# Nanobody mutations at the interface with an RnfH family protein

The target is an RnfH family protein from Pseudomonadota.

Target sequence: MGDALLLACCVMQSDYRLLHYDLDLVLPCTLESVLLALQSRGWIDSDQRYGYAVYGRRVKGADLLYPGDRLDCVLDLSSTPIERRRALALKRKNR

Starting nanobody, numbered sequentially along the chain: EVQLVESGGGLVQAGGSLRLSCVASGIISEDSPMAWYRQPPGNERDWVATITPRGTYYADSVKGRFTVSRDNAKNTLYLQMNSLEPEDTATYYCWDRFNSIWGQGTLVTVSS

In silico complex, binder last:
């Protein structure tokens, strides 16, 4: 049985800002379990399509997360033309 | 083929100190998190400490007494264990996250 530990999460918002959260979780646990915890707190939108990475490496639902990890949740812009166009508009605004 | 070999275990009195080493015999990414786990006799393997590029992390039971460190030039992970208690008695294992490999373990026995 693992100890409850803080898992750092970086979640992209619909306006493409990055918000940082800490989750108390028993680790190791699956990405699926982490996503359920994020959803239950309203910190991630279950209707959006995200890519997930740890240490710059893509992770999938059954992959385990460990103490000290930071989960990066980024919107999957390659999956919707509207989201890609919105990202380009934001890039121009930030220029 | 990458192998991890732990050393530095032994018998020590309560209150004493030990330093464990874990030497990699192959290429370990400098960015790979590495960790120490321990398995007390008759129990499951428990997390002890992790070092990542972002910092070090410790189980509550060892915080303030144990320090994990890493020397990438020597391909070596260390665990400095101070103020040892009988409940620290376990086989200690080194783990490399990116290769998903474990060492063979080194036994630490803390006598009261």

All structures and binding effects described here are computed predictions, not measurements.

## Step 1: Y57F+A59R

In the binder's CDR2, Tyr57 rests against target Gly68, and Ala59 grazes target Asp3. The model suggests that Y57F+A59R leaves affinity higher than before, and this variant becomes the parent, the design on which further mutations are made.

Phe57 keeps the Gly68 contact and Arg59 forms a salt bridge with Asp3, although binder Arg97 leaves target Tyr55. The new charge pair plausibly helps, but this step does not separate the mutations.

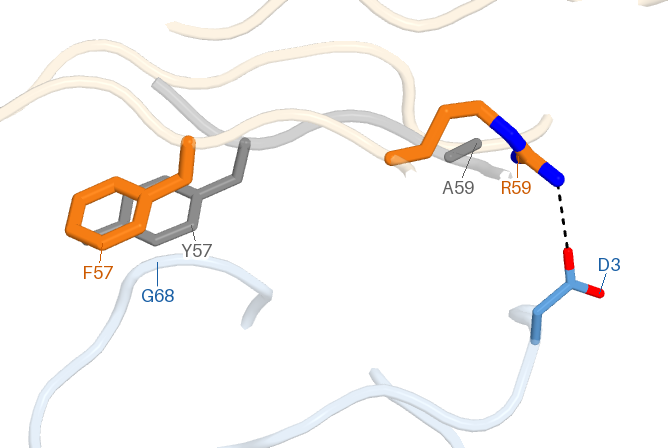
Y57F+A59R near target Asp3 and Gly68, with old side chains gray, new ones orange and target residues blue. The close-ups each come from a single predicted structure, whose polar contacts are dashed; the text follows the consensus of the predictions, so the two can differ.

## Step 2: T50I

Binder Thr50, in CDR2, only brushes target Pro67. It would seem that T50I leaves predicted affinity lower, so the parent stays.

Ile50 and binder Phe57 both settle against Pro67, and other contacts appear. However, binder Thr52 loses target Tyr55, and binder Arg54 loses its hydrogen bond to the target's Asp69 backbone. The added bulk may displace the loop.

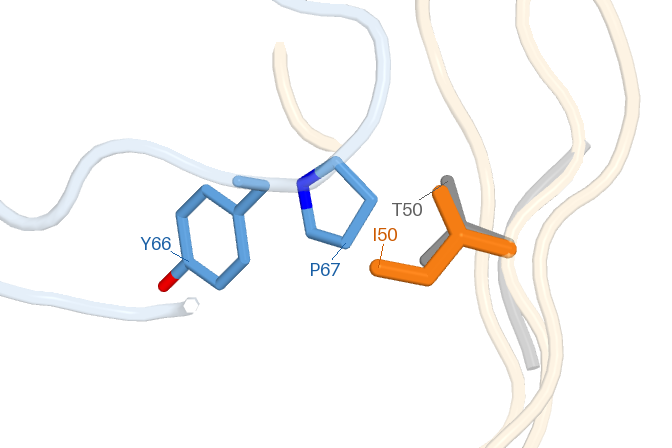
T50I near target Tyr66 and Pro67, with the old binder overlaid on the new pose.

## Step 3: F98E

Phe98, in the binder's CDR3, lies against target Tyr55 and Arg57. The predicted call on F98E is far worse, and the mutation is dropped.

Glu98 cannot be placed reliably. Although glutamate could in principle pair with Arg57, it probably cannot replace the ring's broad packing surface.

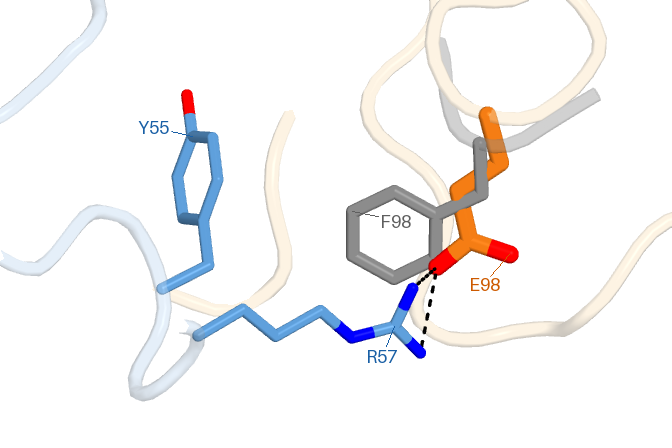
F98E with target Tyr55 and Arg57.

## Step 4: F98Q

F98Q puts a neutral amide in place of the binder ring that contacts target Tyr55 and Arg57. Computed affinity stands far below that of the parent, which is retained.

Gln98 reaches Arg57 but not Tyr55, and binder Arg54 loses its bond to the target's Asp69 backbone. Negative charge alone is therefore unlikely to explain the glutamate result.

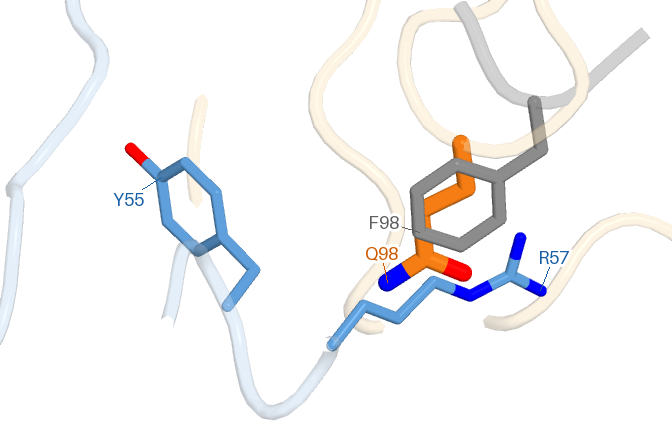
F98Q with target Tyr55 and Arg57.

## Step 5: F57L

Binder Phe57 covers target Gly68. The model suggests that F57L leaves affinity lower than before, so phenylalanine stays.

Leu57 still meets Gly68, but the bond from binder Arg54 to the target's Asp69 backbone disappears. A flat ring may fit the exposed backbone at glycine better than a branched side chain does.

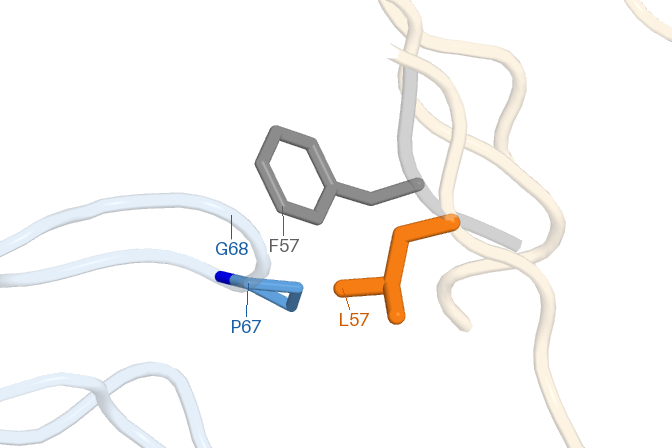
F57L beside target Pro67 and Gly68.

## Step 6: P33I+F98Q

Binder Pro33, in CDR1, contacts target Tyr55, while binder Phe98 contacts target Tyr55 and Arg57. It would seem that P33I+F98Q leaves predicted affinity far lower, and neither mutation is kept.

No dependable bound arrangement emerges. Since F98Q is strongly unfavorable alone, the effect of P33I remains unknown.

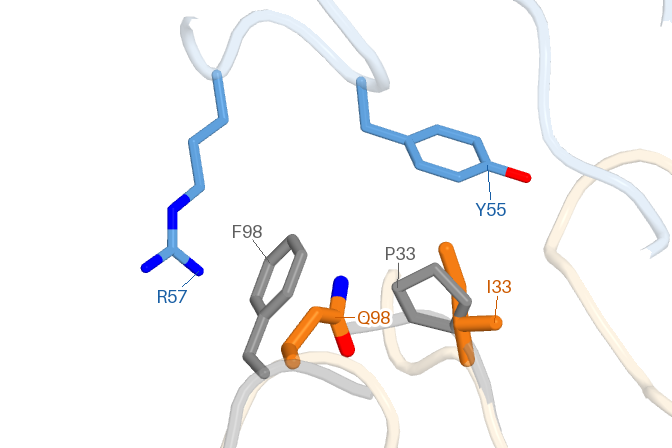
P33I+F98Q with target Tyr55 and Arg57.

## Step 7: T52I+F98L

Binder Thr52, in CDR2, sits against target Tyr55, and binder Phe98 spans target Tyr55 and Arg57. For T52I+F98L, the computed call is far worse, leaving the parent unchanged.

Leu98 retains both partners and adds a backbone hydrogen bond to Arg57, but Ile52 only skims target Tyr55 and Gly68. Binder Asp60 approaches the like-charged target Asp3, and binder Arg54 releases the target's Asp69 backbone. Looser packing and repulsion may contribute, though neither mutation can be singled out.

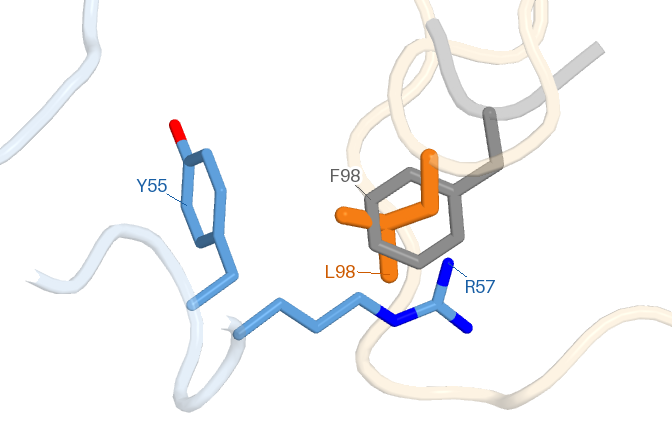
F98L with target Tyr55 and Arg57.

## Step 8: R97Q

Arg97, in the binder's CDR3, lies against target Tyr66 and forms a salt bridge with target Asp69. Predicted affinity after R97Q stands far below that of the parent, so arginine stays.

The position of Gln97 is uncertain. Glutamine is shorter and uncharged, making loss of the salt bridge a likely cause.

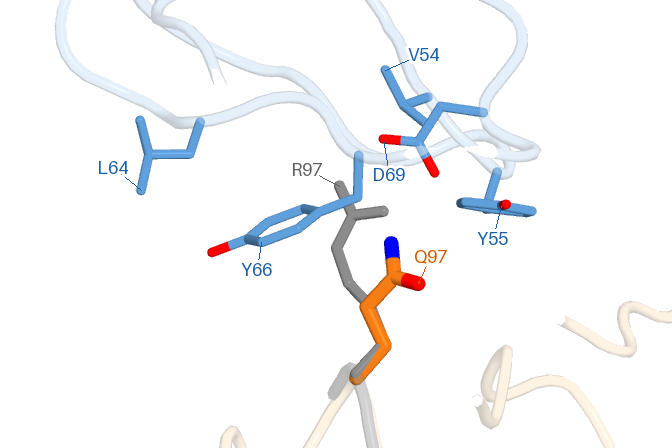
R97Q overlaid on the parent's pose, near target Tyr55, Tyr66 and Asp69.

## Step 9: R97D

R97D reverses the charge of the binder residue that engages target Tyr66 and Asp69. The model suggests that this leaves affinity far lower than before, and it is discarded.

No reliable contacts can be assigned. In the parent's arrangement, aspartate would presumably repel Asp69.

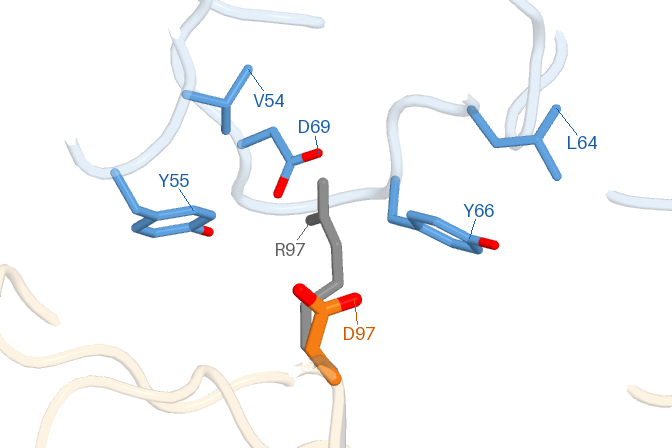
R97D overlaid on the parent's pose, near target Tyr55, Tyr66 and Asp69.

## Step 10: R97N

Binder Arg97, the partner of target Tyr66 and Asp69, becomes asparagine. It would seem that R97N leaves modelled affinity far lower, and the parent stands.

Placement is again unresolved. Together, these replacements suggest that polarity cannot substitute for arginine's reach and positive charge.

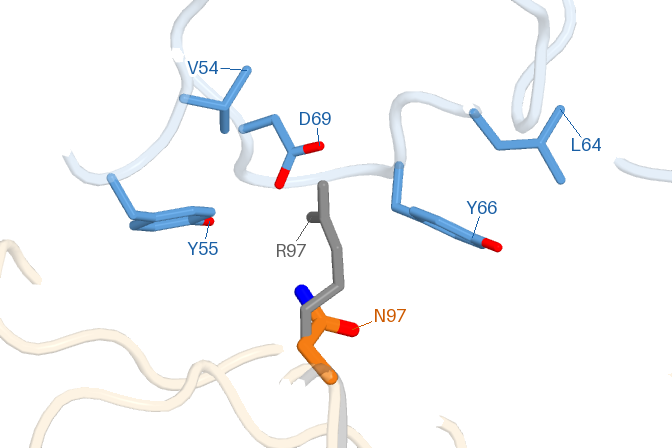
R97N overlaid on the parent's pose, near target Tyr55, Tyr66 and Asp69.

## Step 11: D31T

Binder Asp31, in CDR1, has no consistent contact with the target. The predicted call on D31T is better, and this variant becomes the parent.

Thr31 only grazes target Tyr55. However, binder Thr52 gains a hydrogen bond to Tyr55 and contact with target Gly68, while binder Pro53 closes onto Tyr55. The benefit may be indirect, arising from better seating of CDR2.

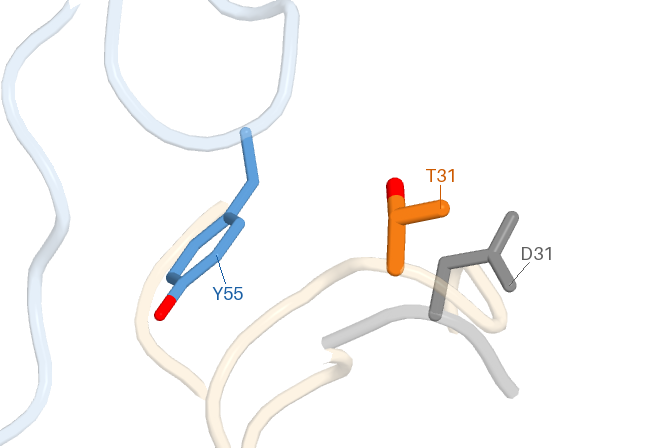
D31T beside target Tyr55.

## Step 12: T31Y+T50R

Binder Thr31 and Thr50 lightly touch target Tyr55 and Pro67, respectively. Expected affinity after T31Y+T50R stands far below that of the parent, and both threonines remain.

Neither new residue is placed with confidence. Both are much larger than threonine, so crowding is possible at either site.

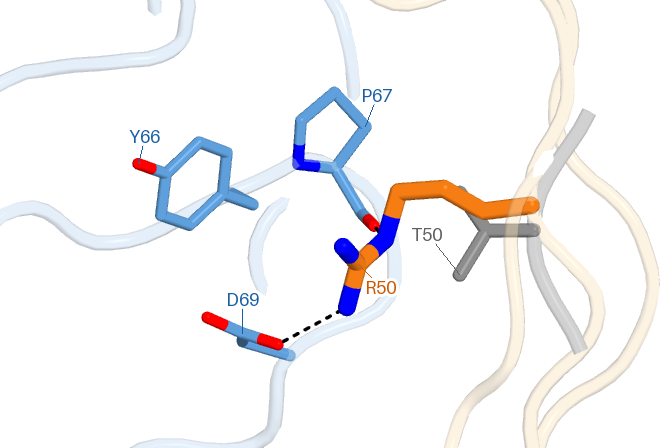
T50R near target Tyr66, Pro67 and Asp69.

## Step 13: T50I

T50I returns in the parent carrying Thr31, where binder Thr50 still brushes target Pro67. The model suggests that it leaves affinity far lower than before, and it is not kept.

Ile50 and binder Phe57 again contact Pro67, and the backbone of binder Asp60 bonds to target Asp3. However, binder Thr52 loses target Tyr55 and Gly68, and binder Arg54 nears the like-charged target Arg70. In both backgrounds, closer packing at Pro67 appears to cost Thr52 its hold on Tyr55.

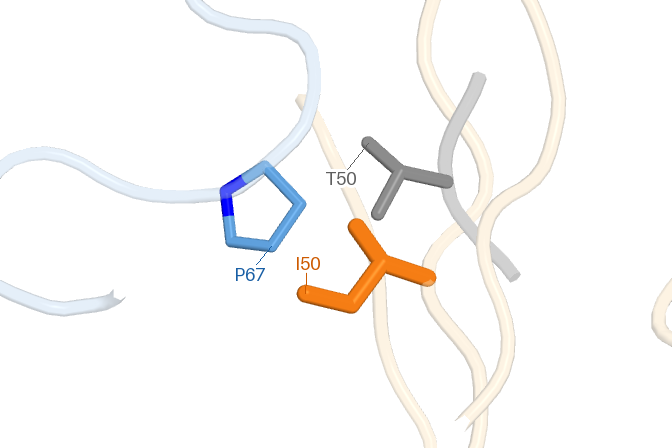
T50I beside target Pro67.

## Step 14: F57Y

F57Y restores the starting hydroxyl to the binder ring lying over target Gly68. It would seem that this leaves predicted affinity lower, so Phe57 remains.

Tyr57 keeps that contact, but binder Arg54 loses hydrogen bonds to target Tyr55 and the Gly68 and Asp69 backbone. The hydroxyl may disturb the loop, which suggests that Y57F contributes to the gain in step 1.

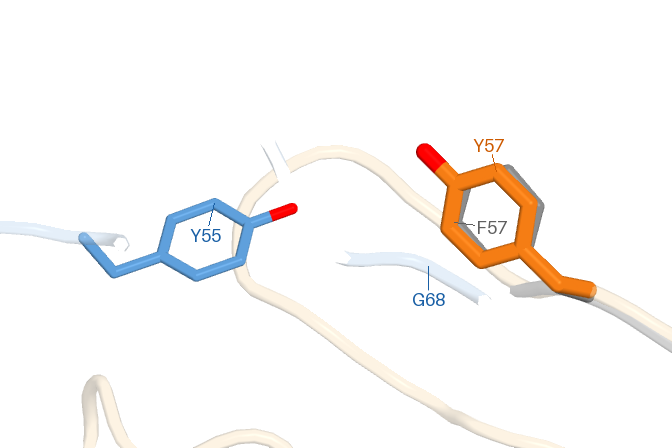
F57Y with target Tyr55 and Gly68.

## Step 15: R54D

Binder Arg54, in CDR2, rests on target Tyr55 and hydrogen-bonds to it and to the target backbone at Gly68 and Asp69. For R54D, the computed call is better, making this variant the parent.

Asp54 gives up the backbone bonds, keeps the Tyr55 interactions and forms a salt bridge with target Arg70. Complementing that positive charge probably outweighs the lost bonds.

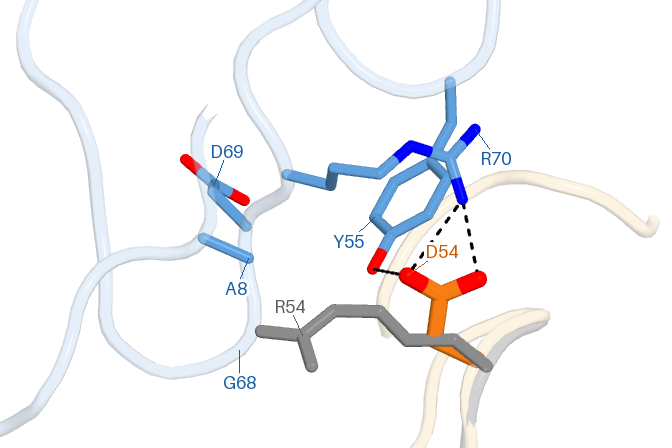
R54D among target Tyr55, Gly68, Asp69 and Arg70.

## Step 16: P53V+R97H

Binder Pro53 contacts target Tyr55. Binder Arg97 lies against target Tyr66 and Asp69, pairs with the latter's charge and bonds to the target's Leu64 backbone. Predicted affinity after P53V+R97H stands far below that of the parent, and the pair is dropped.

The bound geometry is uncertain. Histidine, shorter and mostly neutral, probably fails to sustain the salt bridge, but losing proline's rigidity could also matter.

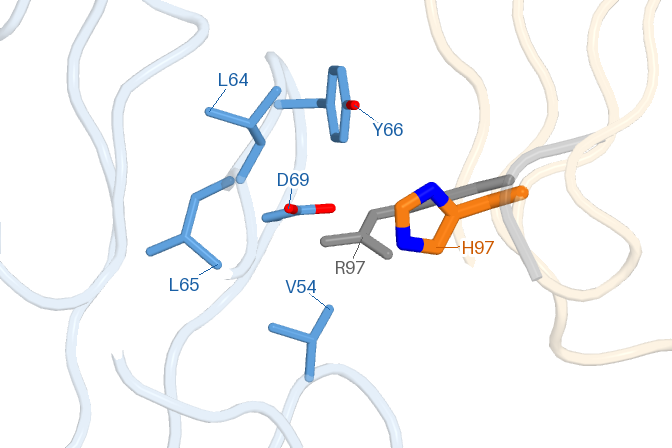
R97H overlaid on the parent's pose, near target Leu64, Tyr66 and Asp69.

## Step 17: F98Q

Binder Phe98 contacts target Tyr55 and Arg57, and its backbone now hydrogen-bonds to Arg57. The model suggests that F98Q leaves affinity far lower than before, so the parent is retained.

Gln98 preserves the Arg57 interactions but loses Tyr55, and binder Pro53 and Asp54 also stop packing against that tyrosine. The phenyl ring appears to support the wider cluster around Tyr55.

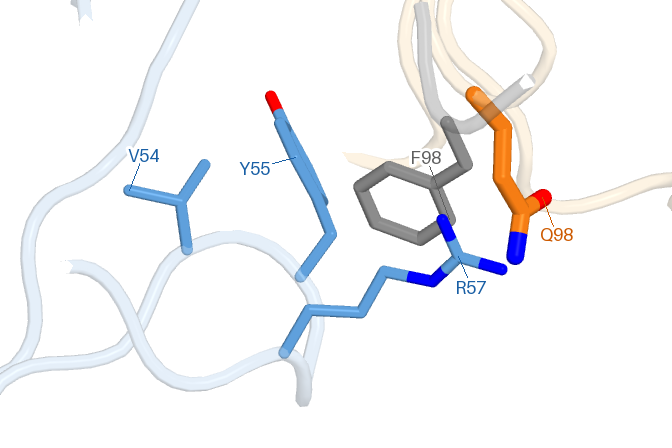
F98Q with target Val54, Tyr55 and Arg57.

## Final design: D31T+R54D+Y57F+A59R

The best design comes from step 15. It is predicted to bind far better than the starting nanobody, with a confidently modelled interface.

Final sequence: EVQLVESGGGLVQAGGSLRLSCVASGIISETSPMAWYRQPPGNERDWVATITPDGTFYRDSVKGRFTVSRDNAKNTLYLQMNSLEPEDTATYYCWDRFNSIWGQGTLVTVSS

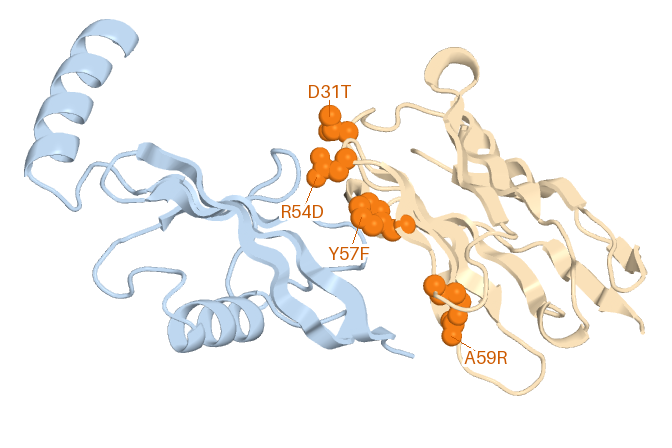
The final complex, with the target pale blue, the binder pale orange and the side chains of D31T+R54D+Y57F+A59R as orange spheres.

The predictions favor a binder that surrounds target Tyr55 and matches the site's charges. Binder Pro33, Thr52, Pro53, Asp54 and Phe98 gather around that tyrosine, with a hydrogen-bonding side chain at 52 and a hydrophobic ring at 98. Binder Asp54, Arg59 and Arg97 pair with target Arg70, Asp3 and Asp69, respectively. Over target Gly68, phenylalanine suits binder position 57 better than tyrosine or leucine. Binder Trp47 covers target Leu5 and Pro67, and binder Trp95 meets target Tyr66, although neither tryptophan is varied.

Within the binder, the predictions also favor threonine at 31 and 50. They argue against added bulk at 50, polar replacements at 98 and shorter neutral or acidic residues at 97. Extra contacts elsewhere appear not to compensate for a looser hold on target Tyr55.